# Reshaping a minibinder against an ABM domain protein from Lentisphaerota

A proline, set among leucines and isoleucines, marked the greasy helical patch where this minibinder sat. The target was an ABM domain-containing protein from Lentisphaerota, and the binder had 89 residues.

Target sequence: MPTKKNLPPLLIIRGLFLLLTGKLTFQTKFKNKYVKVDDKTFTVFRKVLLNTIPSNLKDPKPKAILKIFFKFNRFSPATNKILSLIPIPLIVSQIGFISKTWLFSEETGVFCGLYEWETTEAAKNYIKSYVIKLMEKRSLPGSLKYKITKSPD

Starting binder: MSRLSLSSFFSLLSRPFSRNSPLASKLERVYEEESRNGDEATPKSVLKLMAAVVNYDDDDDDDVERRLVIVAWFFFFFFLFPDFFDLDR

Predicted starting complex, target first:
């Protein structure tokens, strides 16, 4: 059974390895585009995709969609967009990670993370991870809400 | 042991912009403003350099985003790591 002290450093190293070896695609073409999530409008400020082995057209797999909504408890939205770079190696190294879109609503001040996971179990394991515990600590109490749904396909 | 300078963070962010790009010009202006009182890297000054890149529209270059993550981790290790592990002297 791995100790909690050893898991985050290994995930960071794996995430940095993925970054340095070109396994992450930053889809900058979506930057500043408007997207509706649960009938609310958000602006995209980052999107990251883990490059996969070229997919077989005959092998689509169901994906779990995770939506997380929250407000930060300190710092401006601009500063928090910068600070959100730090957890990227931890996020992208999670087992079953496919993609994350970072979203912000100027109207409400709400941040949204829109994730794709290989399985519902991967999304549930992420919700229990250190990344989410840190996000809760940095969130206004009671503001962090999430939902997991299965993507049709 | 030498301390990291603001020019080191500027160089990490600006290396792929050896042309007269609008992003390179913006980053240089921010660096000149932040280095007026010396070249020491502070949390505030490094965050301003990073903001110039993060807030730039129409940047499709994956290398820029990868460098931002790397710089963010240097920022974490240089400014946050000593306080995080109580290594203050």
């Amino acid at each position: 059974m791995p100790t909690k002290k050893n898991l985050p450093p290994l995930l960071i190293i794996r995430g940095l390895f993925l970054l340095l070896t070109g396994k992450l695609t930053f889809q900058t073409k979506f930057k500043n585009k408007y997207v509706k999530v649960d009938d609310k409008t958000f602006t995209v400020f980052r999107k990251v995709l883990l490059n996969t082995i070229p997919s077989n057209l005959k092998d689509p797999k169901p994906k779990a969609i995770l939506k997380i909504f929250f407000k930060f408890n300190r710092f401006s939205p601009a500063t928090n967009k910068i600070l959100s770079l730090i957890p990227i190696p931890l996020i992208v190294s999670q087992i079953g990670f496919i993609s994350k879109t970072w979203l912000f609503s100027e109207e409400t001040g709400v941040f949204c993370g829109l994730y794709e996971w290989e399985t519902t179990e991967a999304a549930k394991n992420y919700i229990k991870s250190y990344v989410i515990k840190l996000m809760e600590k940095r969130s206004l109490p009671g503001s962090l809400k999430y939902k997991i749904t299965k993507s049709p396909d | 042991m030498s301390r990291l300078s603001l020019s080191s963070f500027f160089s990490l962010l600006s290396r792929p912009f050896s042309r007269n790009s609008p992003l390179a010009s913006k980053l240089e202006r921010v660096y000149e403003e932040e280095s007026r009182n010396g070249d020491e890297a502070t949390p505030k000054s490094v965050l301003k350099l990073m903001a110039a890149v993060v807030n730039y529209d129409d940047d499709d270059d994956d290398d820029v985003e990868r460098r931002l993550v790397i710089v963010a981790w240097f920022f974490f290790f240089f400014f946050l790591f000593p306080d995080f592990f109580d290594l203050d002297r």

All structures and binding effects here were model predictions, and experiments might show otherwise.

That proline, the target's Pro89, lay under the binder's fourth helix, which also reached Leu19, Phe26, Leu85 and Ile86. The binder's third helix rested on Ile82, and the loop between these helices formed hydrogen bonds with the target's Thr28, Lys31 and Asn32. Each mutant was built on the current lead, initially the starting design.

## Helix contacts at the target's Ile86 and Lys31

With Trp73Leu, predicted binding deteriorated sharply from that of the starting design. The binder's Trp73, in the fourth helix, had lain against the target's Ile12, Ile86 and Pro89 and hydrogen-bonded to the Ile86 backbone. The mutant could not be placed reliably. Leucine is hydrophobic but smaller, and lacks the indole NH, so lost bulk or lost hydrogen bonding could have been responsible.

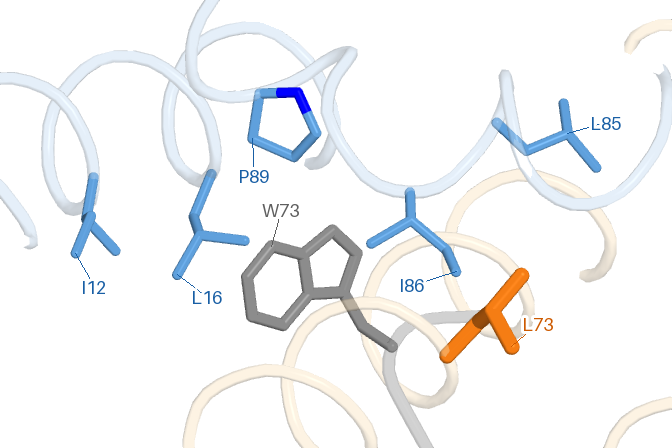
Trp73Leu near the target's Ile12, Ile86 and Pro89, with the old side chain gray, the new one orange and target residues blue. Only one of the repeated predictions is pictured each time, with dashes for its possible hydrogen bonds; the text goes by what most predictions agree on, which may be fewer bonds.

Val54Pro, checked in silico, looked like a severe downgrade. The binder's Val54, in the third helix, had touched the target's Ile82 and made a backbone hydrogen bond to Lys31. No dependable complex emerged. Proline has no backbone NH and strains helices, so it may have distorted this segment.

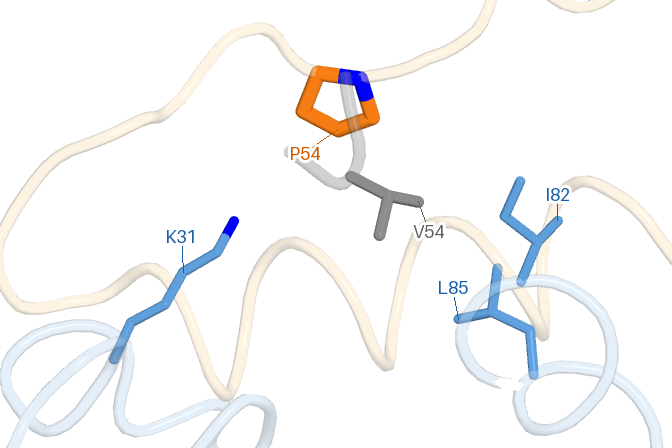
Val54Pro laid onto the earlier pose, beside the target's Lys31, Ile82 and Leu85.

## The first helix, the central loop and the fourth helix

The Phe10Tyr mutant's affinity was estimated to be higher than that of the starting design, and it became the current lead. Neither residue at this first-helix position kept steady contact with the target. Elsewhere, the binder's Asp62 gained packing against the target's Thr25, and its Ile70 against Leu20. Any effect of the added hydroxyl was presumably indirect.

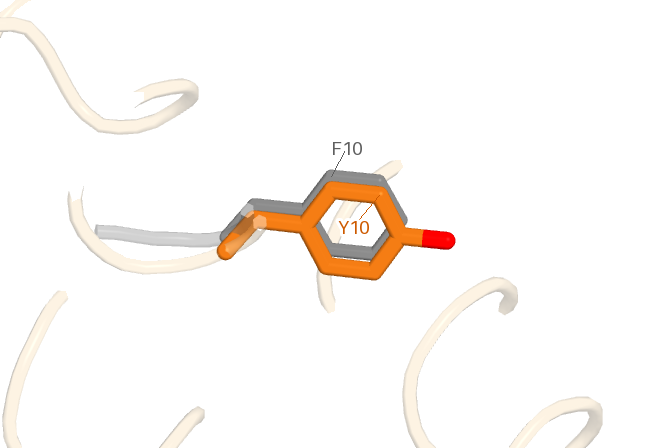
Phe10Tyr, with no target residue near enough to be drawn.

Asp59Val + Trp73Gln made for a better predicted binder, and both substitutions were carried forward. In the loop, the binder's Val59 touched the target's Thr28 as aspartate had, hydrogen-bonding to it through the backbone. Gln73 gave up packing on Ile12 and Ile86 but kept the Pro89 contact and the bond to the Ile86 backbone. The binder's Val69 also reached Ile88, while its Asp60 lost a backbone bond to Thr28 and a salt bridge to Lys31.

Neither substitution could be credited alone. Still, glutamine shares with tryptophan a side-chain NH that leucine lacks, suggesting that a donor mattered more than bulk at position 73.

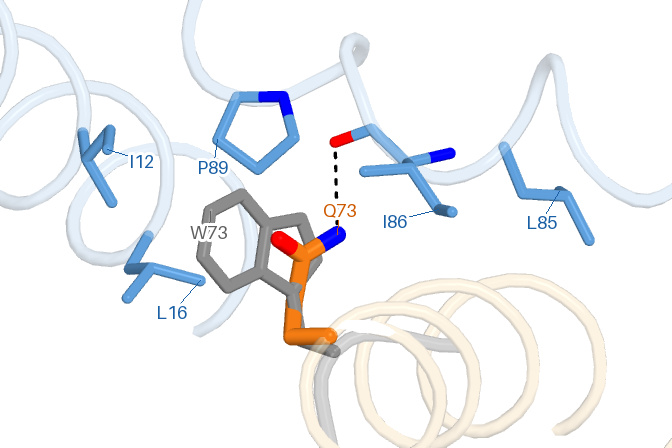
Trp73Gln beside the target's Ile12, Leu85, Ile86 and Pro89.

For the binder carrying Glu65Tyr, modelled association was on par with the current lead, which was retained. In the fourth helix, tyrosine lay against the target's Phe26 and Thr28, just as glutamate had. The binder lost backbone bonds from Val53 to Lys31 and from Val59 to Thr28, plus Asp62's packing on Phe26. The ring found no new partner, and the negative charge seemed dispensable.

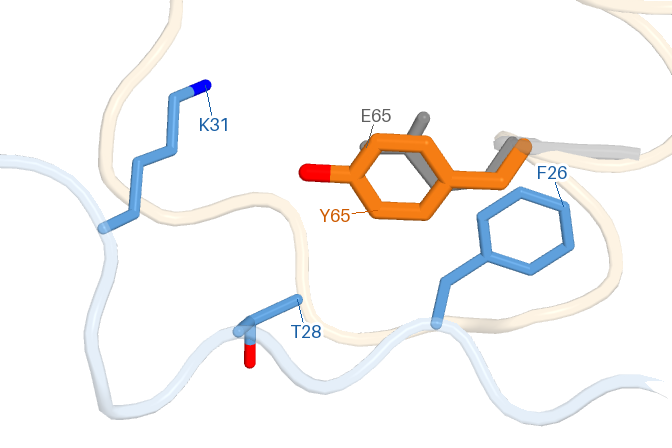
Glu65Tyr beside the target's Phe26, Thr28 and Lys31.

## The hydrophobic patch and the binder's tail

With Ala51Leu, predicted binding fell below that of the current lead. The binder's Ala51, in the third helix, had only grazed the target's Ile82. Leucine packed against both Ala78 and Ile82, but the backbone bond from the binder's Val59 to Thr28 disappeared. The extra bulk may have nudged the binder out of position.

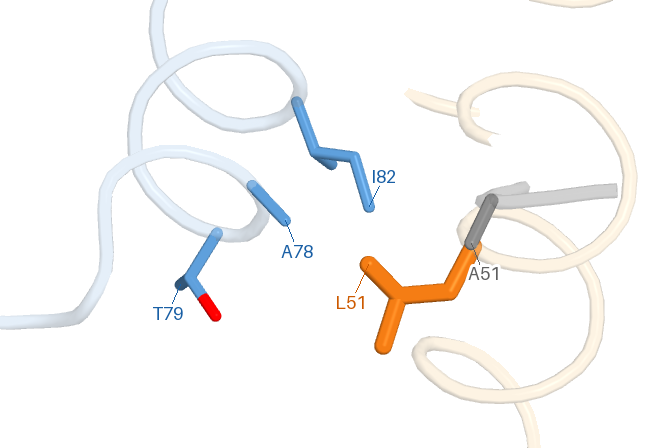
Ala51Leu near the target's Ala78, Thr79 and Ile82.

In silico, Glu65Gln + Val69Tyr looked like a major step down, with no trustworthy placement. The binder's Glu65 had touched the target's Phe26 and Thr28, while Val69 had nestled among Leu19, Phe26, Ile88 and Pro89. Since position 65 had tolerated tyrosine, crowding at the enclosed position 69 was the likelier cause, though it was not tested alone.

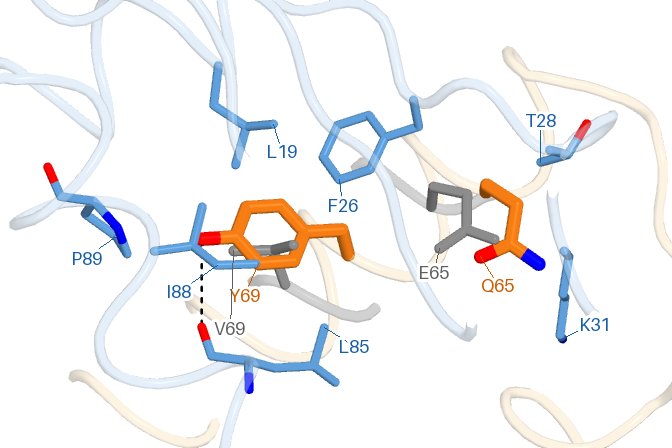
Glu65Gln + Val69Tyr among the target's Leu19, Phe26, Thr28, Ile88 and Pro89.

The Phe84Pro mutant's estimated affinity was close to that of the current lead, and it was not adopted. In the binder's tail, Phe84 had made no lasting target contact, whereas proline touched Leu134. The binder's Phe85 and Leu87 reached the target's Arg138 and Phe75, respectively, while the Val53 bond to Lys31 was lost. These added contacts brought no net predicted gain.

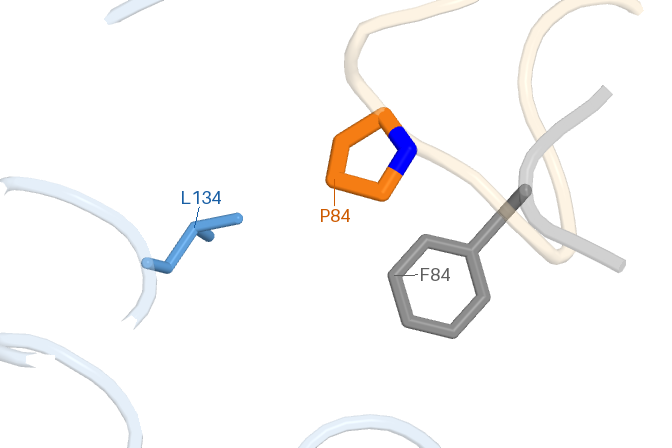
Phe84Pro near the target's Leu134, with the old binder laid onto the new pose.

Leu47Gln + Met50Phe made for a far worse predicted binder, whose position on the target was uncertain. Both original third-helix residues had leaned on the target's Ile82. Glutamine brought polarity to that greasy contact, and phenylalanine replaced a flexible chain with a rigid ring. Either could have spoiled the fit.

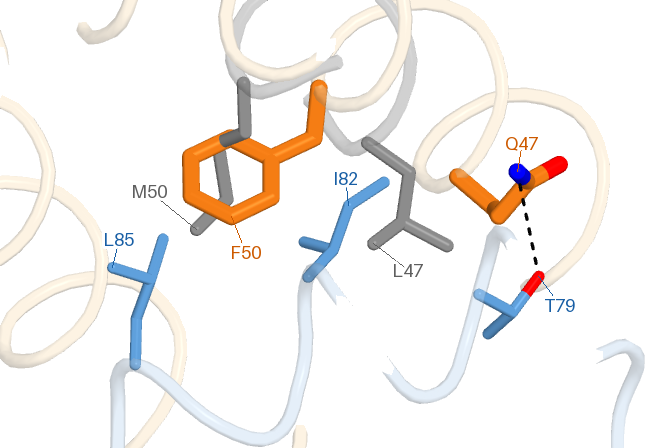
Leu47Gln + Met50Phe near the target's Thr79, Ile82 and Leu85.

## Around the target's Asn32, Leu19 and Thr79

For the binder carrying Asp57Phe + Arg89His, modelled association was strongly disfavored relative to the current lead. The binder's loop residue Asp57 had hydrogen-bonded to the target's Asn32, whereas phenylalanine merely rested against Lys31 and Asn32. Backbone bonds from the binder's Val53 and Val54 to Lys31 also vanished. Its terminal residue 89 had no steady contact in either form, so the disrupted polar loop was the more plausible, though unproven, cause.

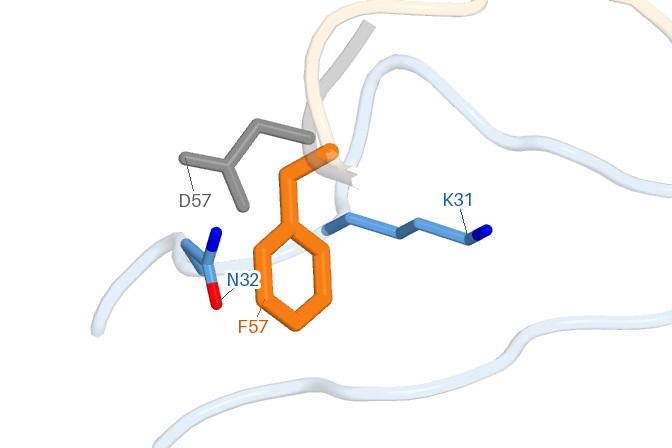
Asp57Phe beside the target's Lys31 and Asn32.

With Arg66Trp + Ala72Tyr, predicted binding deteriorated greatly, and no credible pose was found. In the binder's fourth helix, Arg66 had lain against the target's Leu19, and Ala72 against Leu85 and Ile86. Large rings on this closely fitted face may have held the helix away, but their separate effects were unknown.

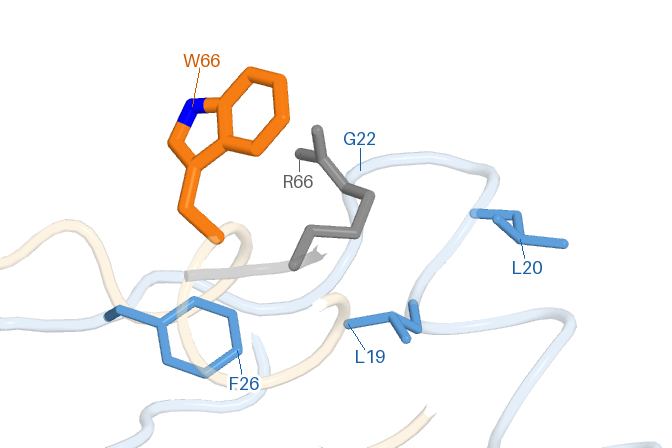
Arg66Trp laid onto the earlier pose, near the target's Leu19, Leu20, Gly22 and Phe26.

Leu47Met + Ala51Arg looked like a downgrade when modelled. The binder's Met47 kept the contact with the target's Ile82 and added Thr79 and Leu83. Arg51 pressed on Ile82, which alanine had only brushed, and hydrogen-bonded to Thr79. However, the binder lost the Val53 bond to Lys31 and Ile70's packing on Leu19. As with leucine, enlarging position 51 accompanied a decline, although methionine may have contributed.

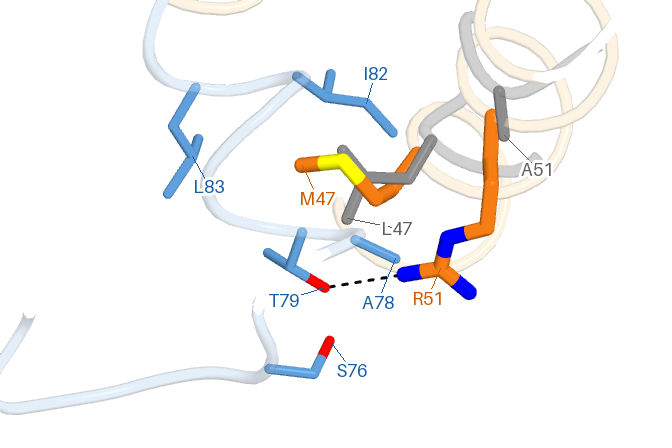
Leu47Met + Ala51Arg near the target's Ala78, Thr79, Ile82 and Leu83.

## The fourth helix along the target's Leu85 and Ile86

The Gln73Asp mutant's affinity was estimated to be far lower than that of the current lead. Aspartate touched the target's Ile86 and Pro89 but lost glutamine's bond to the Ile86 backbone, and the binder shifted. New contacts, including a salt bridge from its Glu65 to the target's Arg46, came with the loss of bonds from its Val53 and Tyr56 to Lys31 and from Asp57 to Asn32. A carboxylate cannot donate a hydrogen bond to a backbone carbonyl, so this result, like leucine's, pointed to a need for a donor.

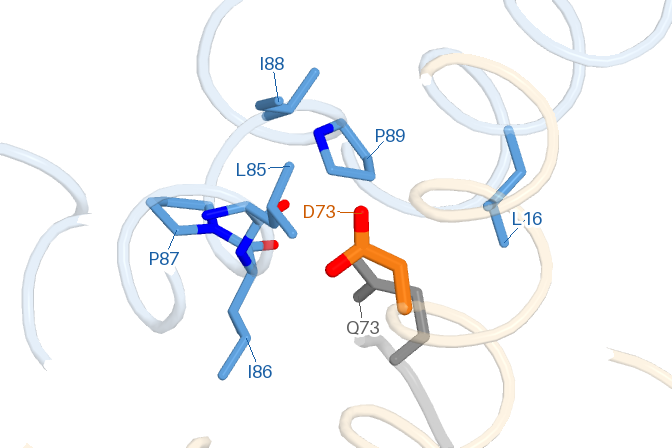
Gln73Asp beside the target's Leu85, Ile86, Ile88 and Pro89.

Leu68Met made for a worse predicted binder. Both side chains touched the target's Leu85, and the binder's Val53 lost its bond to Lys31. That bond had also gone in mutants that held steady, so the contacts did not explain the decline.

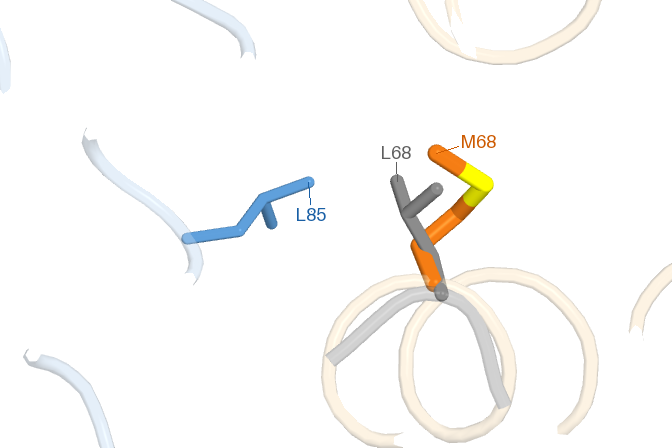
Leu68Met beside the target's Leu85.

For the binder carrying Phe76Ala, modelled association was favored over the current lead, and the substitution was kept. Alanine preserved the fourth helix's contact with the target's Ile86. In the tail, the binder's Phe84 now reached Ile86 and Arg138, and Asp83 made a backbone bond to Lys137, although the Val53 bond to Lys31 was lost. Removing the ring may have made room for the tail to settle.

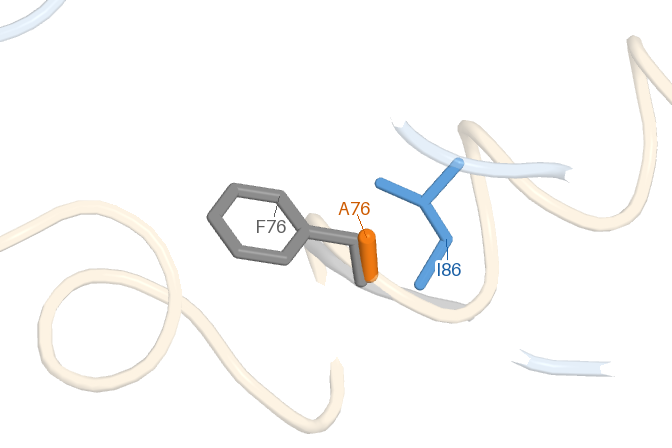
Phe76Ala beside the target's Ile86.

## The whole interface

The best design overall carried Phe10Tyr + Asp59Val + Trp73Gln + Phe76Ala. It was predicted to bind far better than the starting design, with a confidently modelled interface.

Final binder: MSRLSLSSFYSLLSRPFSRNSPLASKLERVYEEESRNGDEATPKSVLKLMAAVVNYDDVDDDDVERRLVIVAQFFAFFFLFPDFFDLDR

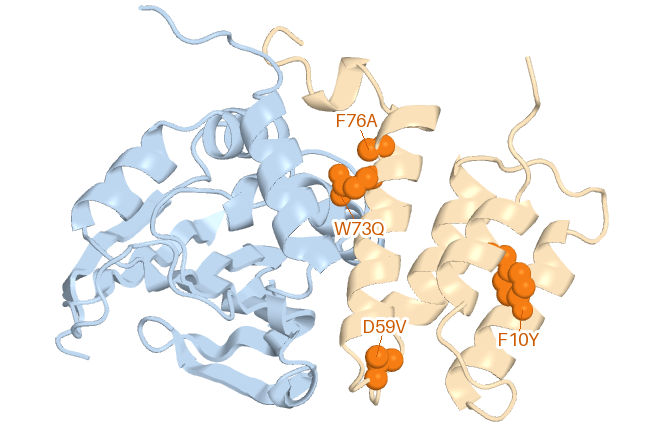
The final complex, with the target pale blue, the binder pale orange and the side chains that differ from the start as orange spheres.

The predictions favored a close-fitting fourth helix across the target's Leu19, Phe26, Leu85, Ile86 and Pro89. On the binder, that meant leucine at 68, compact side chains at 69, 72 and 76, and a hydrogen-bond donor at 73 for the Ile86 backbone. Position 65 accepted either glutamate or tyrosine.

Around the target's Ile82, the favored binder residues were Leu47, Met50, Val54 and a small Ala51. The central loop did best with Asp57 bonded to the target's Asn32 and backbone bonds to Thr28 and Lys31. In the final model, the tail's Phe84, Phe85 and Leu87 added hydrophobic cover from the target's Ile86 to Tyr130 and Leu134.

The predictions argued against leucine or aspartate at binder position 73, proline at 54 and larger residues at 51. Less certainly, because they came in pairs, they also disfavored glutamine at 47 and aromatic rings at 50, 57, 66, 69 and 72.